The target is immunity protein 50 of a polymorphic toxin system from Gammaproteobacteria, and the binder is a nanobody, a single antibody domain that reads its target mainly through three loops, CDR1 to CDR3. Residues are numbered sequentially along each chain as shown, not by an antibody scheme.

Target sequence: MKFDNRYIIEIGSLIIQSDDLTTEDWDSVSIIFDVGEGHVANSGFIYLGNDVEPCIAEIDDEPVAIDNKVIEFREHIESVSGHKFKQLLVQIERGSGKIKIDFEFDNHERWKITPSNINEIKGYLKPNFD

Starting nanobody sequence: QVQLVESGGGSVQAGGSLRLSCAASGSTSSIYLMGWFRQAPGKEREGVAALRRRNGKTYYANSVKGRFTVSLDNAKNTVYLQMNSLKPEDTALYYCAASAFGLNNFLDVSVYAYWGQGTQVTVSA

Predicted starting complex, target first:
Amino acid sequence: MKFDNRYIIEIGSLIIQSDDLTTEDWDSVSIIFDVGEGHVANSGFIYLGNDVEPCIAEIDDEPVAIDNKVIEFREHIESVSGHKFKQLLVQIERGSGKIKIDFEFDNHERWKITPSNINEIKGYLKPNFD
Amino acid sequence: QVQLVESGGGSVQAGGSLRLSCAASGSTSSIYLMGWFRQAPGKEREGVAALRRRNGKTYYANSVKGRFTVSLDNAKNTVYLQMNSLKPEDTALYYCAASAFGLNNFLDVSVYAYWGQGTQVTVSA
């Protein structure tokens, strides 16, 4: 699928400016965006060595900025693919600056973090850039 | 496991104040969010206020902004809800809740795994 990479660059730039990522040390991060009709929310994890900490992607003075950019990206992906993703997984490695994204178009629960799955999914979502 | 125990509910006349407390025990170091929810008779449980433990940031339902304040005493693992200028519409069973992860919709009930049994607040005209 061809799409405008400027969306990924801007989403990644906004994520690394979020309160949790500017106040904590991290090697990598995974952020899951849940997107539907009339809603968007995010959740994720910070990884540092063997440690995993929960996080969200939110900039204090602009709490909806990241989610709004994801909505804009979703509209772009629909325009080029004909499909709206239900989840977006964004993974960033701090040292290399690499960004990896994955789309989920069908299963709105694929990467959903819940009280019942948190202890398993935090390991499942750990980024692997090699 | 986290256990939550609410206290401080009661009856008050409109315009009055109450302070709710929620003591957390057990694996409290794993808590990312603490929140207050309420359920009036015949209505769905709704978010009232939440606090992100890492940075102390607070979130409020529009119906309570400026009247209610959530705060945390880390030494006692206790979250408070100060309720001022109470209205009959605030009458509800109030629940303390906690989550081991975050969602940037902090008043979403589905995020919270741990719940107290609730404390009744009744506001008379």

No measured affinities stand behind what follows: the structures and the outcomes alike are computed, and whether any of these designs really binds is unknown.

The site on the target combines three kinds of surface. The first is acidic, with D19 and D20 in a helix, E24 and E58 in loops and E53 in a strand. The second is a small, largely nonpolar patch formed by P54, C55 and I56. The third comprises the strand residues A41, N42, S43 and G44, and, further along, the stretch from K112 to I118, where I113, P115 and I118 offer nonpolar contacts.

In the starting model, the nanobody's CDR1 places Y32 over P54 and C55, with a hydrogen bond to D20. CDR2 is basic: R52 and R54 form salt bridges with the acidic helix and its surroundings, K57 pairs with E58 and D60, and Y59 hydrogen-bonds to E58. In CDR3, F101 lies against I113, T114, P115 and I118, while L103 and N104 cover A41 and N42. N104 also forms hydrogen bonds to N42 and D67. This starting design is the first reference.

The first variant carries Y32F in CDR1, and its predicted affinity increases. Y32 touches the target's P54 and C55 and hydrogen-bonds to D20; F32 gives up that bond but keeps the nonpolar contacts and adds I56. The likely reason is that a purely nonpolar ring suits this patch better than one carrying a hydroxyl. Y32F enters the reference.

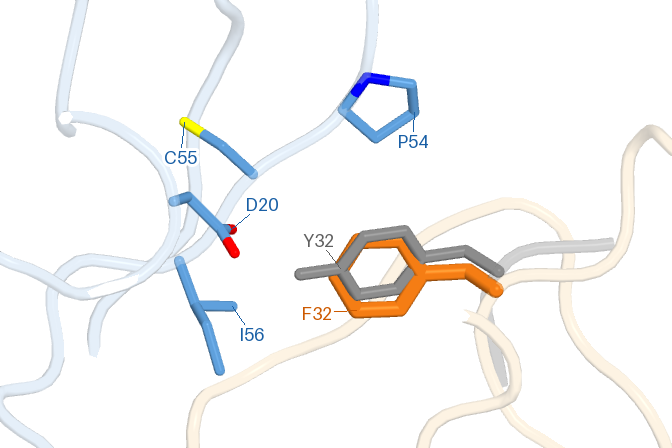
Close-up of Y32F with the target's D20, P54, C55 and I56; the old side chain is gray, the new one orange and the target's residues blue. Dashes in these pictures mark polar contacts in a single prediction; the discussion ignores those that don't recur across predictions.

The next variant combines K57R in CDR2 with F101V in CDR3. Together they give a further predicted gain. R57 keeps the charge of K57 and pairs with both E58 and D60 on the target, also bonding to the backbone of D60. V101 is smaller than F101 and loses P54 and I118, but still rests against I113, T114 and P115. A shorter nonpolar side chain apparently suffices there, though the pair does not show which mutation brings the gain. Both are carried forward.

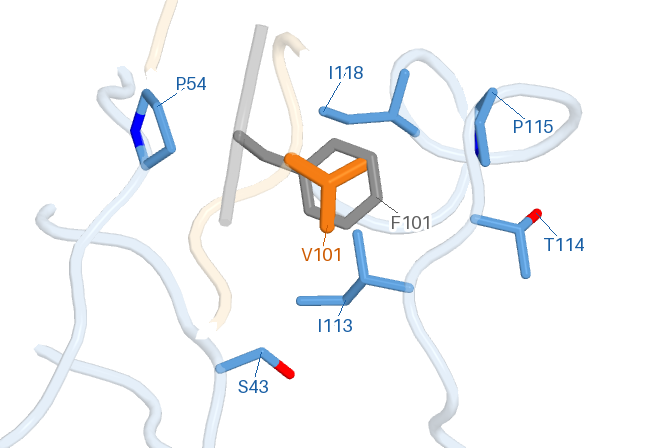
Close-up of F101V with the target's S43, P54, I113, T114, P115 and I118.

R52K in CDR2 and L103T in CDR3 come next, and this variant too is predicted to stabilize the complex relative to the reference. K52 preserves the salt bridge with the target's D20 and gains contact with I56. L103 has only loose contacts around A41, N42, S43 and I56, whereas T103 hydrogen-bonds to the backbone of N42. Since L103 is so loosely held, replacing it with a smaller, polar residue probably costs little; the separate contributions remain unknown. The reference now includes both mutations.

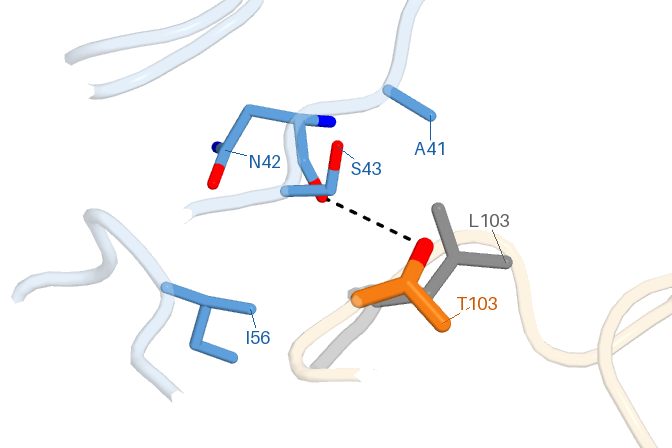
Close-up of L103T with the target's A41, N42, S43 and I56.

S110N, late in CDR3, leaves predicted affinity essentially unchanged. S110 hydrogen-bonds to the target's K112; N110 loses that bond and has only a glancing contact with P115. N104 also loses its bond to E58 in this model. The bond to K112 therefore seems to contribute little. The reference stays as it is.

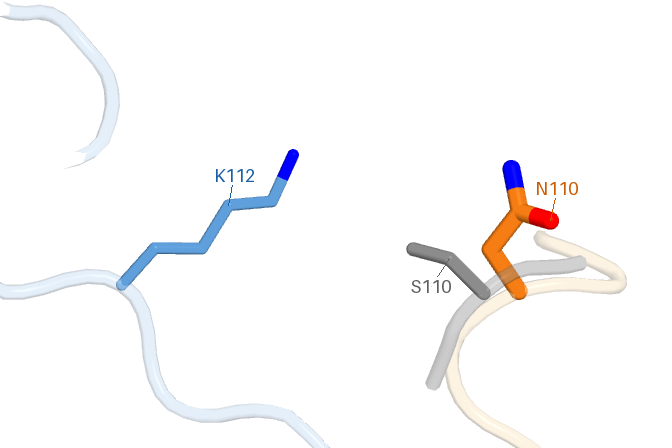
Close-up of S110N with the target's K112.

At the start of CDR3, the mutation A100L makes no appreciable difference to predicted affinity. Both A100 and the larger L100 lie at the margin of the target's P54 and I118, while the neighboring V101 loses its contact with P115. The extra bulk apparently finds no useful surface to cover. A100 is retained in the reference.

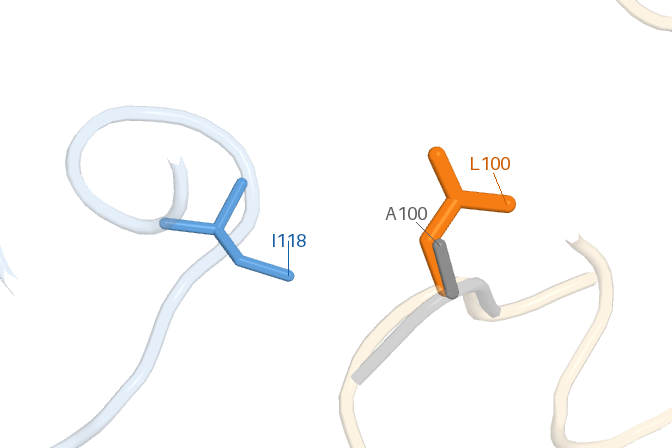
Close-up of A100L with the target's I118.

The variant with F32I in CDR1 and G102S in CDR3 shows a large predicted loss. F32 covers P54, C55 and I56 on the target, but I32 reaches only P54. S102 gains contact with P54 and C55 while losing the backbone-to-backbone hydrogen bond that G102 makes with G44. The loss of the aromatic ring's wider contact may explain part of the result, but the two mutations cannot be separated. Neither is kept.

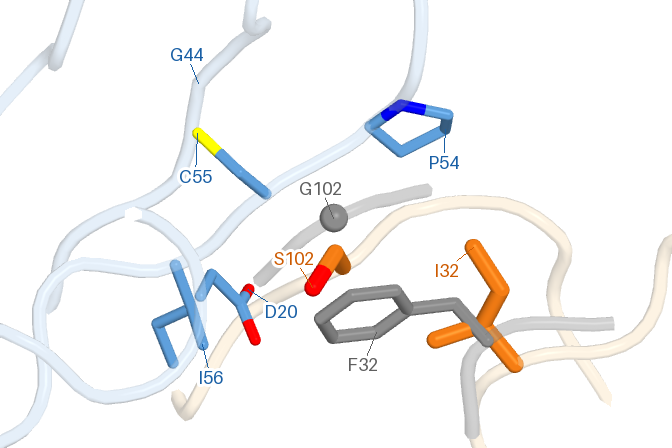
Close-up of G102S and F32I with the target's D20, G44, P54, C55 and I56.

With R54K in CDR2, predicted affinity holds level. R54 forms salt bridges with the target's D20 and E24 and a hydrogen bond to the backbone of P54. K54 retains both salt bridges but not the bond to P54. Preserved positive charge is the simplest explanation for the unchanged outcome. R54 remains in the reference.

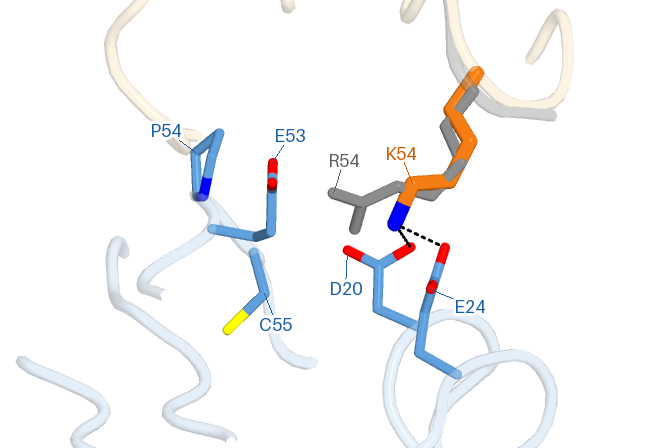
Close-up of R54K with the target's D20, E24, E53, P54 and C55.

Y59N in CDR2 and T103V in CDR3 together produce no clear predicted change. Y59 touches and hydrogen-bonds to the target's E58, whereas N59 has no lasting contact. V103 loses T103's bond to the backbone of N42 but rests against S43. Nearby, N104 loses its contacts with E58, and R57 moves closer to that same residue. None of the lost contacts seems indispensable, although one mutation could be masking the other. The reference is unaltered.

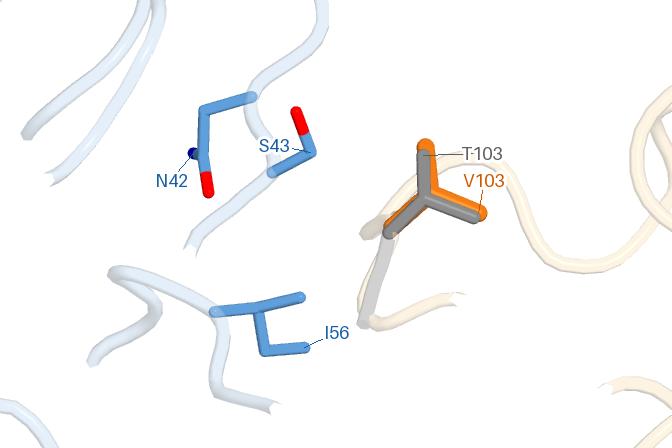
Close-up of T103V with the target's N42, S43 and I56.

F32Y, which restores the original CDR1 tyrosine, is joined by Y112K in CDR3, and predicted affinity decreases. Y32 regains its hydrogen bond to the target's D20 and still covers P54, C55 and I56. K112 of the binder, like Y112 before it, only brushes P115, and N104 loses its contacts with E58. The added hydroxyl may again be poorly suited to the nonpolar patch, in keeping with the first comparison, but a contribution from Y112K cannot be excluded. The reference keeps F32 and Y112.

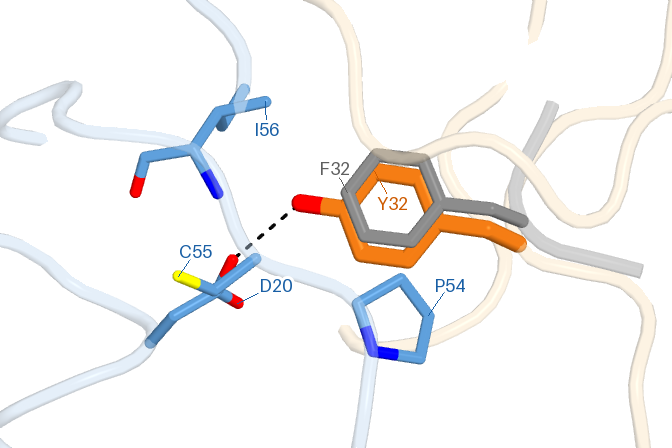
Close-up of F32Y with the target's D20, P54, C55 and I56.

The variant carrying R54F in CDR2 and N104D in CDR3 is predicted to destabilize the complex. R54's salt bridges with the target's D20 and E24 disappear, and F54 has no lasting contact in their place. D104 keeps its hydrogen bonds with N42 but brings a negative charge close to D67. Both changes in charge look unfavorable beside acidic residues, and the variant does not show which matters more. The reference does not change.

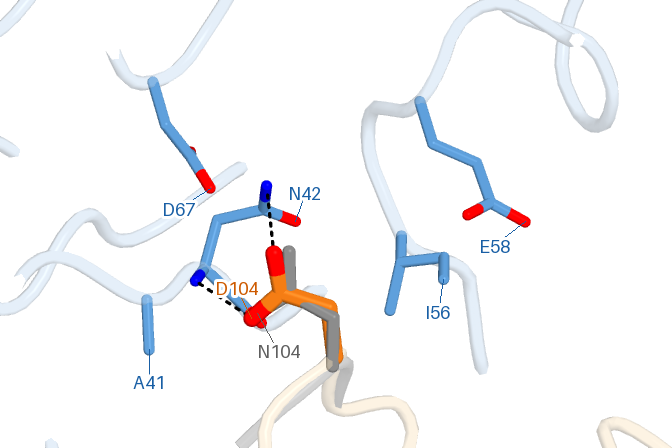
Close-up of N104D with the target's A41, N42, I56, E58 and D67.

R57N and Y59V, both in CDR2, leave predicted affinity about where it was. R57 pairs with the target's E58 and lies against P63, while N57 makes only slight contact with E58 and D60. V59 loses the contact and hydrogen bond that Y59 makes with E58. This edge of the interface appears tolerant, perhaps because the main contacts lie elsewhere. The reference retains R57 and Y59.

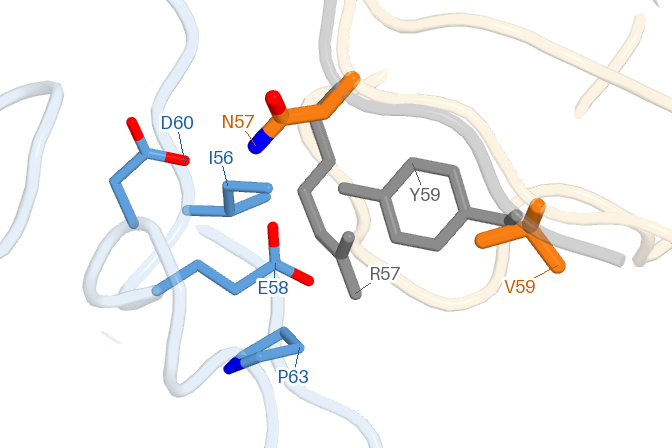
Close-up of R57N and Y59V with the target's I56, E58, D60 and P63.

R57G in CDR2 and G102R in CDR3 together bring a predicted loss. G57 no longer reaches the target, and the whole modelled pose shifts. R102 forms a salt bridge with D20 and covers P54, C55 and I56, while F32 loses P54 and C55 and K52 loses D20. The large side chain at position 102 probably displaces contacts that were already in place, although R57G may also contribute. Both mutations are left out of the reference.

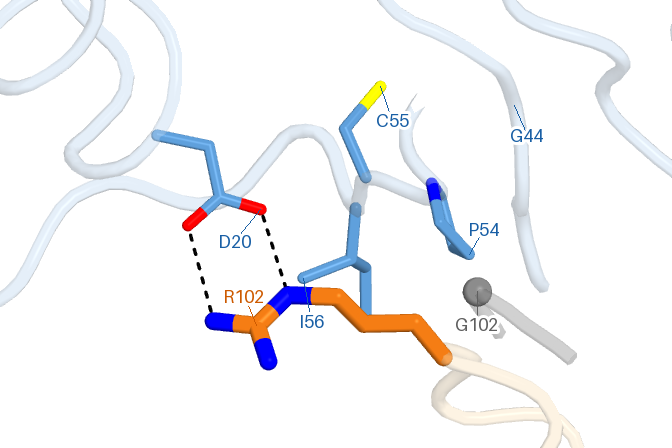
Close-up of G102R with the target's D20, G44, P54, C55 and I56.

N105K in CDR3 has a neutral predicted outcome. Both N105 and K105 rest against the target's A41, but the lysine brings its positive charge near K112, also positive. T103 loses its bond to N42, and N104 its contacts with E58. The contacts suggest a modest cost that the prediction does not show, and they do not explain why. N105 stays in the reference.

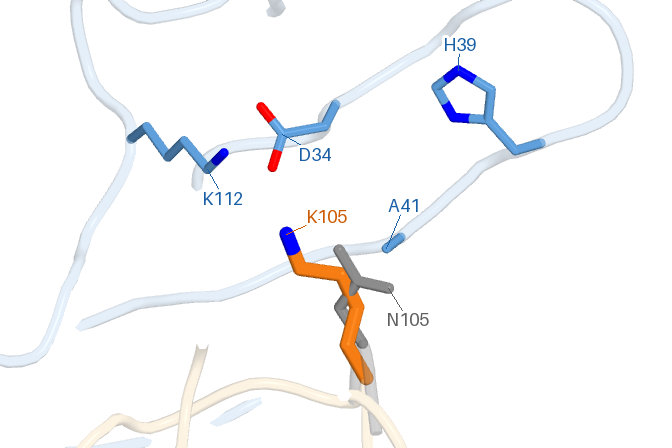
Close-up of N105K with the target's D34, H39, A41 and K112.

V111L, also in CDR3, yields no meaningful predicted gain or loss. V111 lies loosely near the target's I113 and P115; L111 extends this loose contact to K112 and T114, while T103 loses its bond to N42. One nonpolar side chain simply replaces another, which is consistent with the flat result. The reference is maintained.

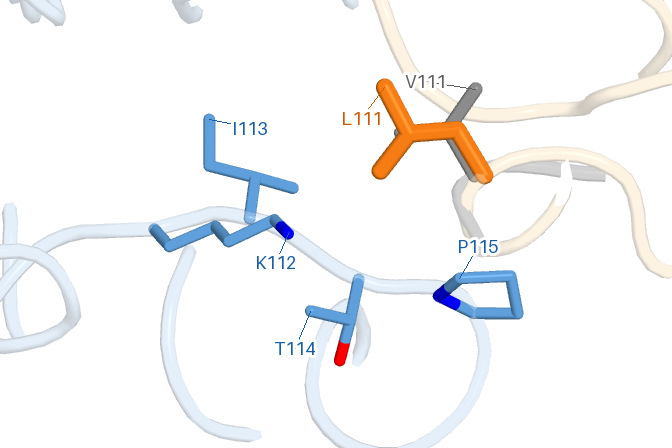
Close-up of V111L with the target's K112, I113, T114 and P115.

R57T, made alone in CDR2, is predicted to bind about as well as the reference. R57's salt bridge with the target's E58 and its contact with P63 give way to a slight touch between T57 and E58. The positive charge at this position therefore appears dispensable in this setting. R57 nevertheless remains in the reference.

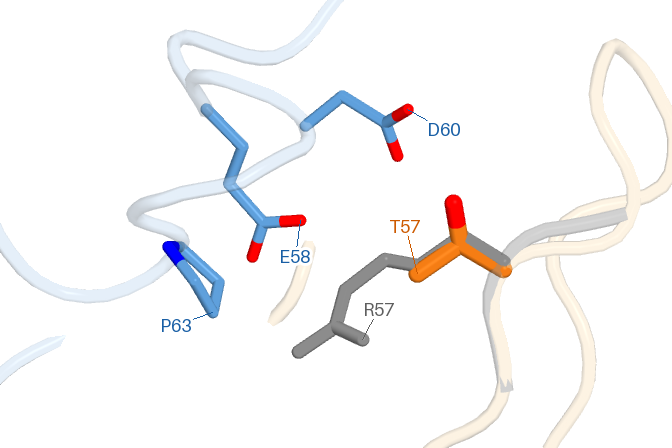
Close-up of R57T with the target's E58, D60 and P63.

For V101L and N104S, both in CDR3, predicted affinity is again much the same. L101 keeps V101's contacts with the target's I113, T114 and P115 and adds I118. S104 loses A41, E58 and D67 but retains its hydrogen bonds with N42. The preserved nonpolar contact and the bonds to N42 may account for the tolerance. Neither mutation is adopted.

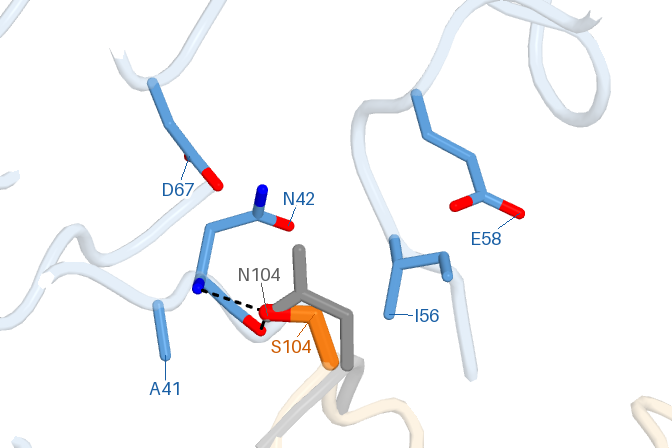
Close-up of N104S with the target's A41, N42, I56, E58 and D67.

The variant with F32E in CDR1 and N104P in CDR3 has a large predicted loss. Its modelled placement on the target is too uncertain for the new contacts to be described. In the reference, F32 covers P54, C55 and I56, and N104 bonds to N42, E58 and D67. A negative charge at position 32 is likely to fit poorly with a nonpolar patch beside the acidic D20, but the share due to N104P is unknown. The reference stands.

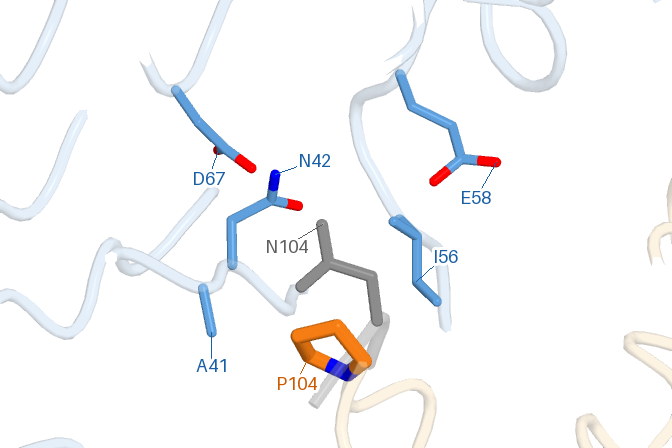
Close-up of N104P with the target's A41, N42, I56, E58 and D67.

N104S on its own leaves predicted affinity effectively the same. S104 loses N104's contacts with the target's A41 and E58 and its bond to D67, yet keeps the hydrogen bonds with N42, both backbone to backbone and from the side chain. Those retained bonds may be the more important part of this residue's role. N104 is kept.

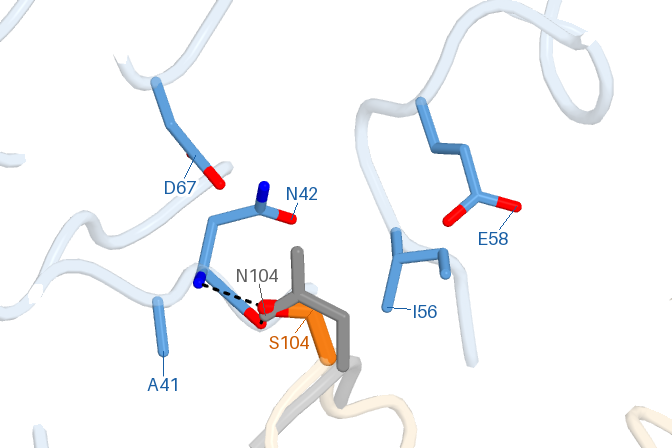
Close-up of N104S with the target's A41, N42, I56, E58 and D67.

The overall best design is therefore the reference established by R52K/L103T, which also carries Y32F, K57R and F101V. Relative to the starting design, its predicted gain is large.

Final nanobody sequence: QVQLVESGGGSVQAGGSLRLSCAASGSTSSIFLMGWFRQAPGKEREGVAALKRRNGRTYYANSVKGRFTVSLDNAKNTVYLQMNSLKPEDTALYYCAASAVGTNNFLDVSVYAYWGQGTQVTVSA

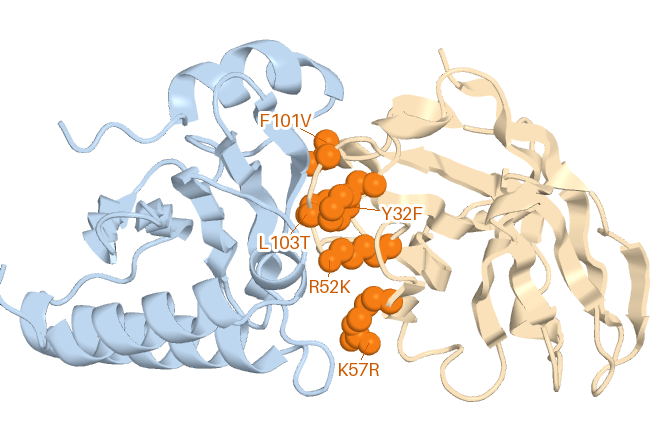
The whole final complex, with the target pale blue, the binder pale orange and the side chains that differ from the start shown as orange spheres.

Taken together, the predictions favor a binder that places a flat, nonpolar aromatic residue at position 32, over the target's P54, C55 and I56. Phenylalanine is predicted to be better than tyrosine there in a direct comparison. Isoleucine and glutamate accompany large losses, though each was paired with another mutation.

Beside that patch, the acidic residues D20 and E24 call for positive charge from CDR2. At position 54, arginine and lysine are predicted to be equivalent, while phenylalanine belongs to a weaker pair. Lysine at position 52 also serves, keeping a salt bridge with D20. Position 57 is more permissive: threonine alone matches arginine, so its salt bridge with E58 looks optional. Position 59 tolerates asparagine and valine within pairs, but neither was tested alone.

In CDR3, position 101 needs a nonpolar side chain against I113, T114 and P115, and valine appears large enough. Position 104 is best filled by a small polar residue that can hydrogen-bond with N42. Asparagine and serine both suit, whereas aspartate, close to D67, and proline appear only in losing pairs. Glycine is the safer choice at position 102, since serine and arginine both accompany losses, again with other mutations present. Threonine at 103 works in the final design, but its bond to N42 is not clearly required. Positions 100, 105, 110 and 111 accept the single mutations described here with little predicted effect, so they offer less leverage.

What to avoid, on this evidence, is a negative charge facing the acidic residues, the loss of the aromatic ring over P54, C55 and I56, and a bulky side chain at position 102 that disturbs contacts already formed.